# Reshaping a minibinder against an anti-anti-sigma factor

The target, an anti-anti-sigma factor from Actinomycetes: MDPGSVHVLYEPRATRVVLTGEIDAELGPDLLEAAEDALSSGRPVQVDAHHVTFMDSTGLAFLARLASRSKAHRVTLIRPPAVVKFLIETTNIVQLLDVVDEEPGLTSAAARTADDDGPQPA

The starting design, a 92-residue minibinder: SRRVLLEIAFFFARFAREVRRAEREGRDAEGSLTLSERSNSYRLDLSFRRDGRTETVSLEAQKDGRTLTATADAKDYFEEAQERVRDFFLSQ

The two are predicted to dock like this:
Amino acid sequence: MDPGSVHVLYEPRATRVVLTGEIDAELGPDLLEAAEDALSSGRPVQVDAHHVTFMDSTGLAFLARLASRSKAHRVTLIRPPAVVKFLIETTNIVQLLDVVDEEPGLTSAAARTADDDGPQPA
Amino acid sequence: SRRVLLEIAFFFARFAREVRRAEREGRDAEGSLTLSERSNSYRLDLSFRRDGRTETVSLEAQKDGRTLTATADAKDYFEEAQERVRDFFLSQ
């Protein structure tokens, strides 16, 4: 059997949560642990959803938990497939997330945040 | 309502998973959803068919006697079909 998976990677500037495959109730305990690990890391949380093939209420609850509990930084959701996009739009949790269609850092300077280096006027 | 829209979204997700299995197994696939909320009755039937090289998805949505039908290439299925069903069930 090849169920879904969740992995937490601690990177220098972010905590990356990688979701793969079918995200359902069988993954529930691992998702709870990953959410707690990511939220306690003190770093911005990035959820990589590029290889998700299925999601139900379990995966949606995981995203909602991260989005609502990440106080210091908005959670980034990276390359979500259509199935994930429709779920987060239907529940309106998309309002609490930064959804990107490319890996962070591959986006042009025009996508920079308020604390990024801006061009120097001058 | 939001409950009906969520059930539709979950159903489309389950059907997409079934279509991927059907593609690997070389077969057709079908799925049905029936919901009631207050005084409204909703039904959604999806089918995936292989006909030679062509793969299509067909839908039939019913709300209180009104019917929407549509067919599309499987590669374009989820975004257009799901939006059309959503709009159809929200109308009236």
């Amino acid at each position: 059997m090849d169920p879904g998976s969740v992995h937490v990677l601690y990177e220098p500037r972010a905590t990356r949560v990688v979701l793969t495959g079918e995200i359902d109730a069988e993954l529930g305990p691992d998702l709870l642990e990953a959410a707690e690990d990511a939220l306690s890391s003190g770093r911005p949380v990035q959820v990589d959803a590029h290889h998700v093939t299925f999601m139900d209420s379990t995966g949606l609850a995981f995203l909602a938990r991260l989005a609502s509990r990440s106080k210091a930084h908005r959670v980034t959701l990276i390359r979500p497939p259509a199935v994930v996009k429709f779920l987060i739009e239907t529940t309106n949790i998309v309002q609490l997330l930064d959804v990107v269609d490319e890996e962070p850092g591959l986006t042009s300077a025009a996508a920079r945040t308020a604390d990024d280096d801006g061009p120097q006027p001058a | 309502s939001r409950r009906v829209l969520l059930e539709i979204a979950f159903f489309f997700a389950r059907f997409a998973r079934e279509v991927r299995r059907a593609e690997r197994e070389g077969r057709d696939a079908e799925g049905s959803l029936t919901l009631s909320e207050r005084s409204n009755s909703y039904r959604l039937d999806l089918s995936f068919r292989r006909d030679g090289r062509t793969e299509t998805v067909s839908l039939e949505a019913q709300k209180d006697g009104r019917t929407l039908t549509a067919t599309a290439d499987a590669k374009d299925y989820f975004e257009e079909a799901q939006e059309r069903v959503r709009d159809f069930f929200l109308s009236q």

The site combined a loop stretch of the target, T53 to D56, with helical surface bearing S57, F86, L87 and T90. The binder's first helix lay across it, with L6 against the target's T90 and T91, F10 against D56, S57 and L87, and A13 and R14 against F54. Binder R17 formed a salt bridge with target E22, while R2 and R20 hydrogen-bonded to the target backbone at T90 and T53, respectively. From the binder's second helix, Q82 and E83 met the target's F86.

Every structure and binding outcome here was computed, and none was measured.

## 1. L6F and Q82E

The first mutant enlarged binder L6, which rested on target T90 and T91, and put a negative charge at binder Q82, beside target F86. It was predicted to bind far worse than the start, which was kept.

No reliable binding mode emerged. The ring may have been too bulky for the threonines, or the glutamate repelled by the target's nearby E89, but the pair could not be separated.

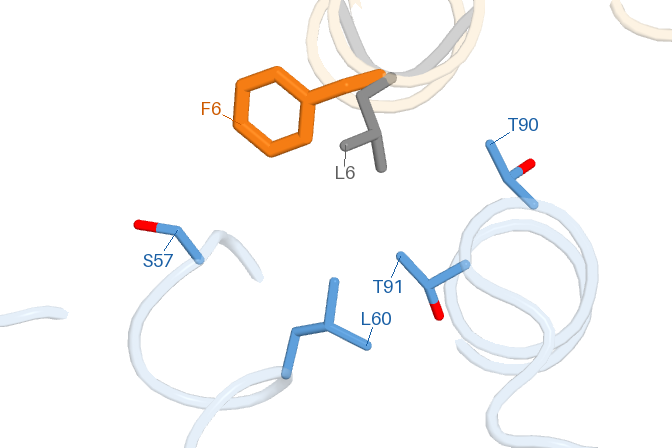
L6F overlaid on the earlier design's pose near target S57, L60, T90 and T91, with the old side chain gray, the new one orange and target residues blue. Each close-up shows one of several predicted models, with close polar atoms joined by dashes; some don't hold up in repeat predictions, and the text doesn't count them.

## 2. R50K and F78V

Binder R50 sat on the second strand and F78 on the second helix, neither in lasting contact with the target. Predicted binding improved greatly, making this mutant the best design so far.

The new lysine and valine did not engage the target either, so contacts did not explain the gain. Removing a large ring may have let the binder's helices settle differently, though the lysine could also have contributed.

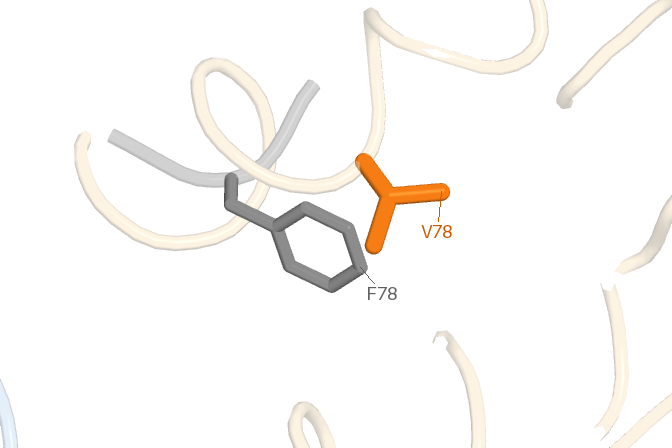
F78V, with no target residue close enough to be drawn.

## 3. A13F

The methyl group of binder A13, in the first helix, lay against target F54. With phenylalanine there, the design was predicted to bind much worse, and the alanine stayed.

The mutant could not be placed on the target with confidence. Two aromatic rings can pair well, but the helix probably ran too close to the target here to admit a second one.

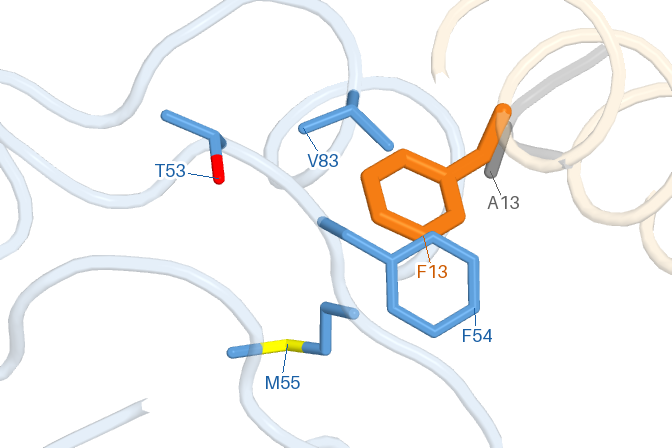
A13F overlaid on the earlier design's pose, near target T53, F54, M55 and V83.

## 4. L6R and E7R

Arginine replaced both binder L6, which touched target T90 and T91, and its neighbour E7, which had no regular partner on the target. This mutant was predicted to bind worse and was set aside.

Binder R6 still lay against target T90 and hydrogen-bonded to its backbone, but lost T91, while R7 found no partner. Elsewhere, binder R2 reached target T91, A9 reached L87, and R17 paired with D24. Those additions did not compensate. Leucine may have fitted the threonines better, or the extra positive charge may have destabilized an already arginine-rich helix.

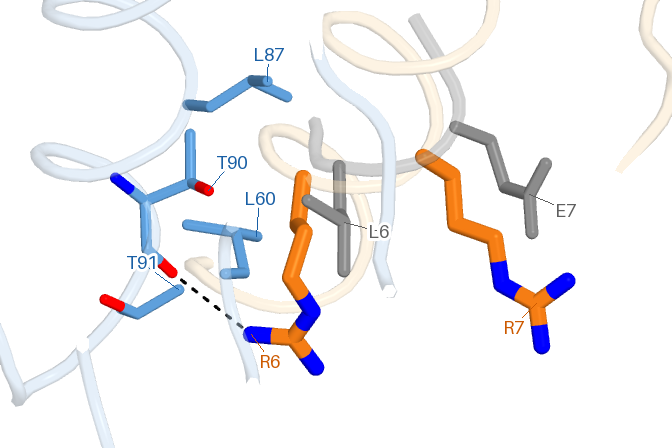
L6R and E7R, with target L60, L87, T90 and T91.

## 5. A81L

Binder A81, in the second helix, made no consistent contact with the target. Leucine here was predicted to bind far better, and the mutant became the best design so far.

L81 itself stayed off the target, but the interface shifted. Binder A9 now met target L87, A13 met V83, and V78 met A82, while binder E83 left target F86. The leucine probably filled space within the binder and adjusted how its helices were presented, bringing small nonpolar side chains against the target's hydrophobic surface.

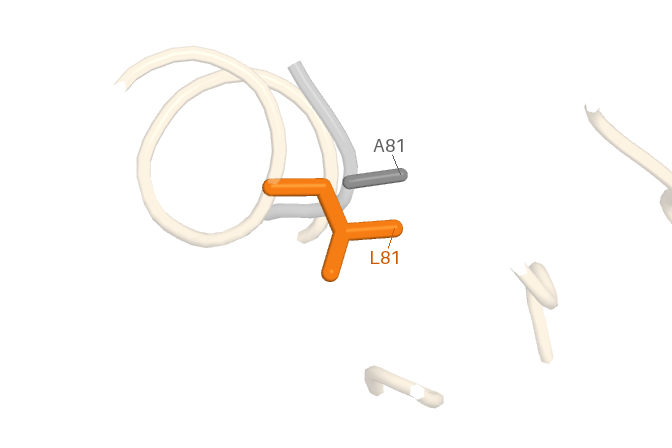
A81L, with no target residue near enough to appear.

## 6. A16E

In the first helix, binder A16 only grazed target V83. The glutamate mutant was predicted to bind much worse, so it went no further.

E16 made fuller contact with that valine, and binder R20 lost a salt bridge to target D2. The likely trouble was a carboxylate pressed against a nonpolar side chain, where it would give up water without gaining a partner.

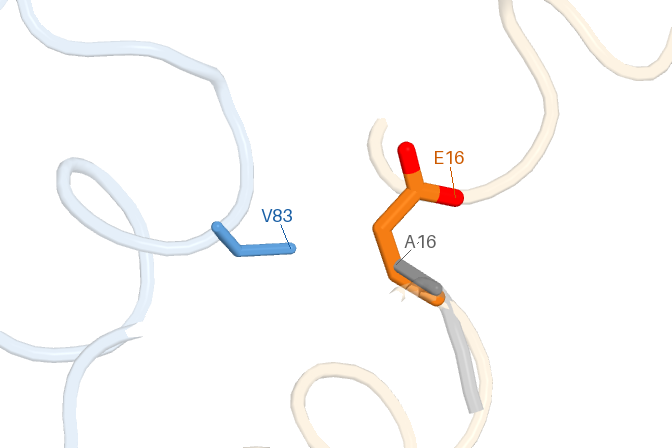
A16E beside target V83.

## 7. A13V and V78I

Both mutations added a little hydrophobic bulk, at binder A13, against target F54 and V83, and at binder V78, against target A82 and V83. Predicted binding fell sharply, and neither was retained.

Both new residues kept those partners. Binder V13 also reached target L87, and F12 picked up F86. However, binder A9 lost target L87, R14 lost F54, and R21 lost a salt bridge to E22. The larger side chains may have wedged the surfaces out of register. That would agree with A13F, although V78I could have shared the blame.

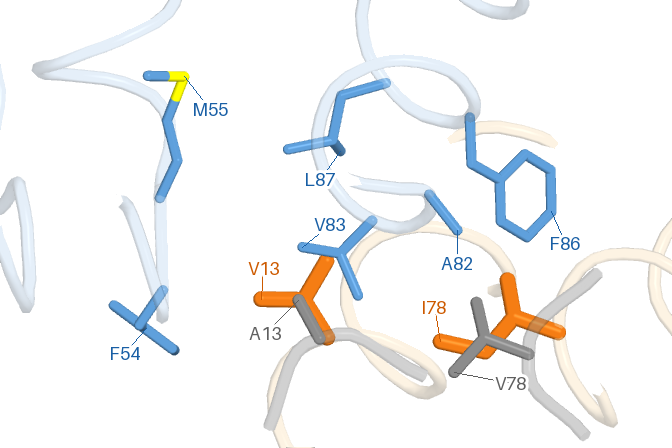
A13V and V78I among target F54, M55, A82, V83, F86 and L87.

## 8. S41G

Binder S41 belonged to the second strand and had no persistent contact with the target. The glycine version was predicted to bind far worse and was discarded.

It yielded no dependable complex, and no direct contact accounted for that. Glycine makes a backbone more flexible and generally suits strands poorly, so the binder's own fold may have suffered.

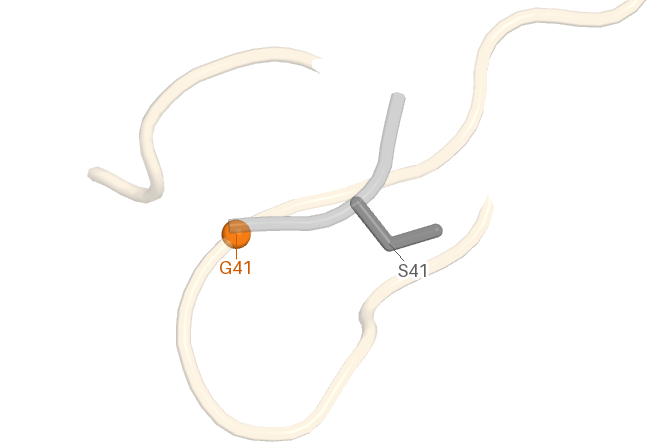
S41G overlaid on the earlier design's pose, with no target residue within drawing range.

## 9. E79M

Binder E79, in the second helix, leaned on target A82. Methionine in its place gave much worse predicted binding, leaving the best design so far unchanged.

The mutant's position on the target was uncertain. A nonpolar side chain might seem a good match for alanine, so the contact alone did not explain the result. The glutamate may have been helping the binder's helix or its charge balance.

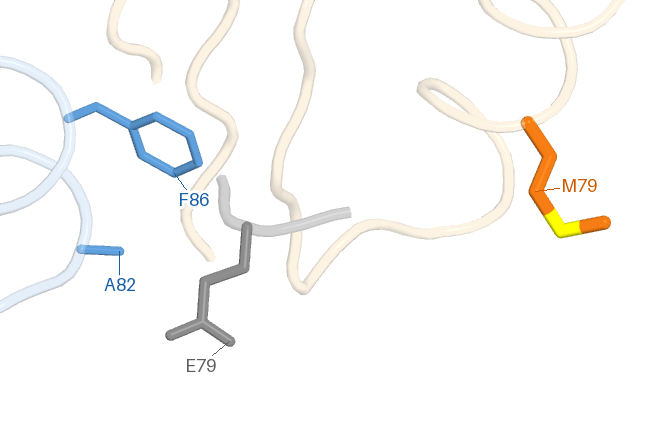
E79M overlaid on the earlier design's pose, near target A82 and F86.

## 10. F10M and R86I

Binder F10 spread across target D56, S57, L60 and L87, while binder R86 lay against target F86. With methionine and isoleucine in their places, the mutant was predicted to bind far worse and was dropped.

No convincing arrangement of the two proteins was found. Flexible methionine may have filled the site less firmly, or isoleucine may have lacked the reach and charge of arginine. Either could have been responsible.

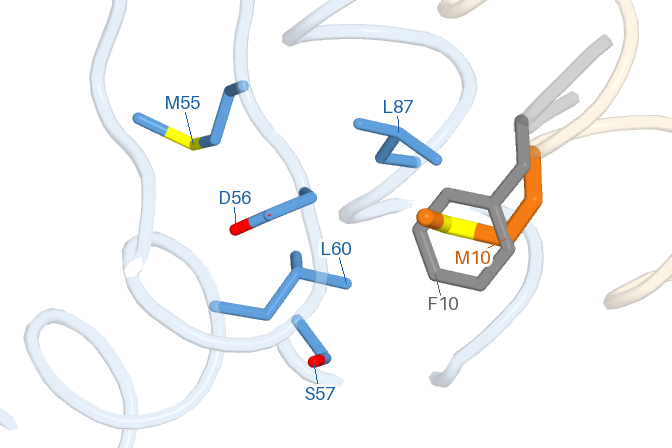
F10M, with target M55, D56, S57, L60 and L87.

## 11. R2T and E79D

This mutant shortened binder R2, which brushed target T90, T91 and N92, and binder E79, which touched target A82. The prediction was for much worse binding, so both original residues remained.

The binding mode was left unresolved. Aspartate kept the charge at position 79 but is shorter and less favorable in a helix than glutamate. Charge alone may not have been enough there, though losing the arginine could equally have mattered.

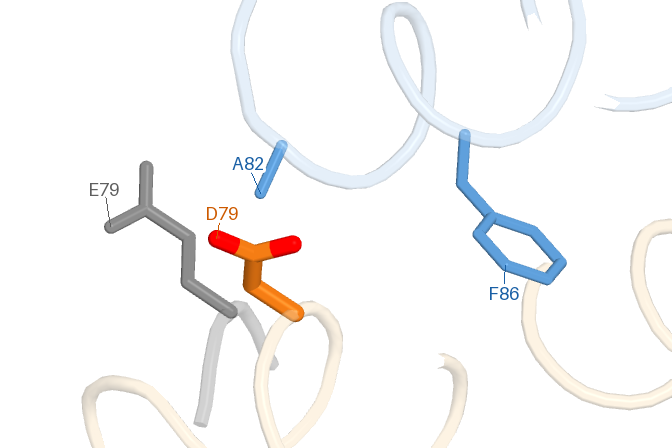
E79D near target A82 and F86.

## 12. A13D and R14Y

Binder A13, against target F54 and V83, became aspartate, and binder R14, also against F54, became tyrosine. Together they were predicted to bind far worse, and the pair was rejected.

The complex could not be modelled with confidence. Aspartate would have put a charge into a tight hydrophobic contact, consistent with position 13 needing something small and nonpolar. The tyrosine's own effect remained unknown.

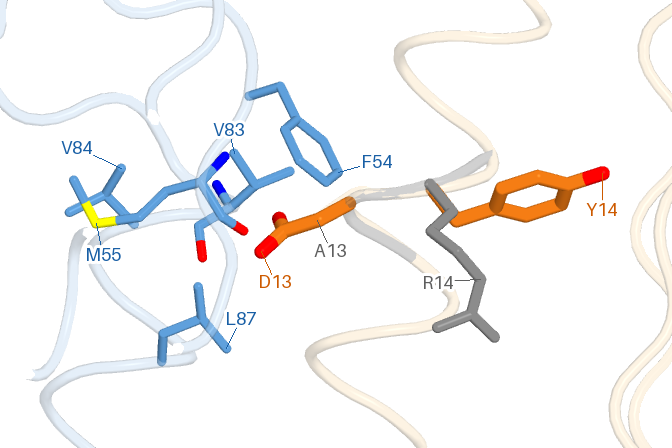
A13D and R14Y overlaid on the earlier design's pose, with target F54, M55, V83, V84 and L87.

## 13. D64N

Binder D64 lay in a loop, without any sustained target contact. Asparagine left predicted binding essentially unchanged, and the aspartate was kept.

N64 also stayed clear of the target. The two side chains have similar shapes, and the charge apparently mattered little here.

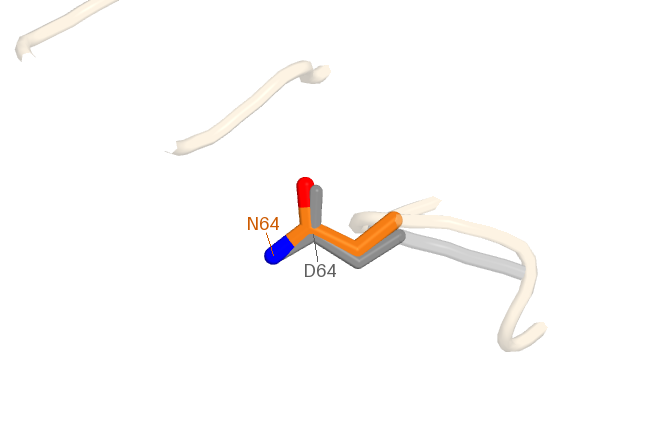
D64N, with no target residue close enough to show.

## 14. F10L and Q82R

Leucine replaced binder F10, which covered target D56, S57, L60 and L87, and arginine replaced binder Q82, which touched target F86. This mutant was predicted to bind better and took over as the best design so far.

L10 held on to target D56 and L87 but released S57 and L60. Binder R82 lay along target K85, F86 and E89, forming a salt bridge with E89 despite the nearby positive charge of K85. Binder I8 and F12 joined in on target F86, and L5 took over from L6 at T90. Binder R17 stopped resting against target E22, and R20 lost its salt bridge to D2.

The new charge pair and fuller enclosure of target F86 plausibly explained the gain, and would fit the earlier loss with glutamate at binder position 82. Still, neither mutation was tested alone.

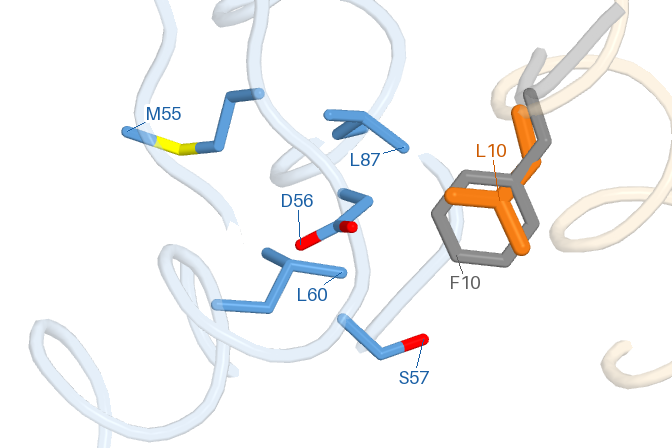
F10L among target M55, D56, S57, L60 and L87.

## 15. A9G and E79P

Binder A9 nestled against target F86 and L87, while binder E79 only skimmed target A82 and K85. With glycine and proline substituted, predicted binding became far worse, and neither mutation was carried forward.

No trustworthy placement resulted. Glycine removed a methyl group from the hydrophobic contact, and both new residues tend to disrupt helices, so either interface helix may have been compromised.

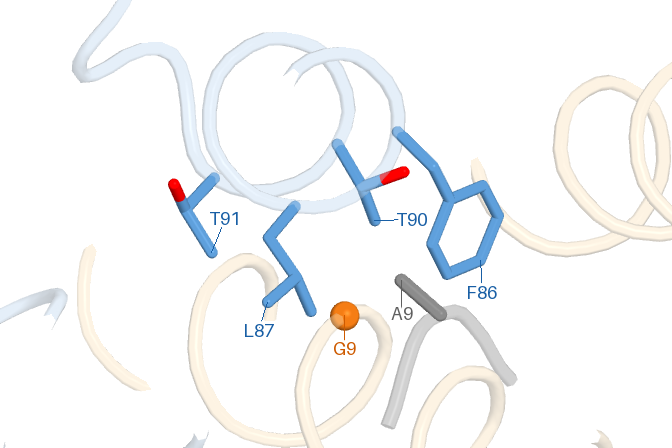
A9G with target F86, L87, T90 and T91.

## 16. L10S

Binder L10, in contact with target D56 and L87, was changed to serine. The mutant was predicted to bind much worse, so the leucine stayed.

It had no well-defined position on the target. A small polar side chain probably left target L87 poorly covered, suggesting that this position needed a sizeable, well-fitting hydrophobe.

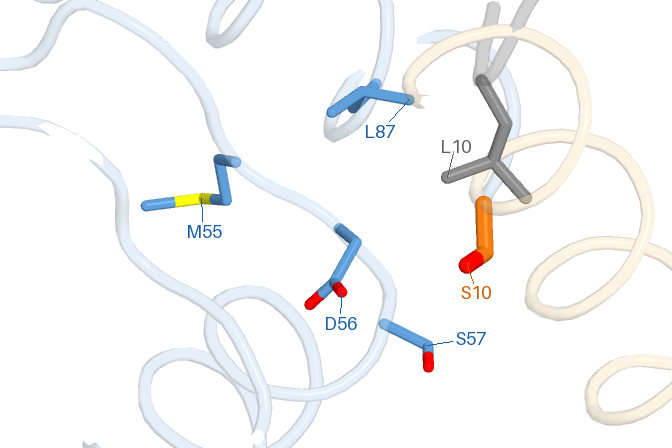
L10S near target M55, D56, S57 and L87.

## The best design overall

Mutant 14 finished as the best, carrying F10L, R50K, F78V, A81L and Q82R. It was predicted to bind far better than the start, with a confidently modelled interface.

Its sequence: SRRVLLEIALFFARFAREVRRAEREGRDAEGSLTLSERSNSYRLDLSFRKDGRTETVSLEAQKDGRTLTATADAKDYVEELRERVRDFFLSQ

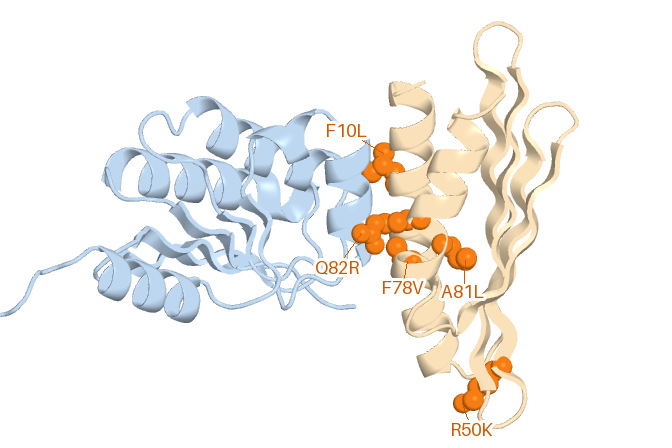
The final complex, with the target pale blue, the binder pale orange and side chains that differ from the start as orange spheres.

## What this target wants

The predictions favored a close hydrophobic fit over the target's F54, V83, F86 and L87. On the binder's first helix, that meant small alanines at 9 and 13, a substantial hydrophobe such as leucine at 10, and I8 and F12 against target F86. On the second helix, V78 covered target A82 and V83, and leucine was favored at 81, apparently as internal support.

Around that core, the favored design used long, positive side chains. Binder R17 and R20 paired with target E22, R82 and R86 paired with target E89, and R2 hydrogen-bonded to target N92.

The predictions argued against bulk at binder position 13, acidic residues facing target V83, and a small polar residue at binder position 10. They also disfavored glycine or proline in the binder's helices and strands, and every mutant that replaced its E79, though several of these lessons rested on paired mutations. Extra contacts did not guarantee better predicted binding, and the largest gains came from mutations that did not themselves touch the target.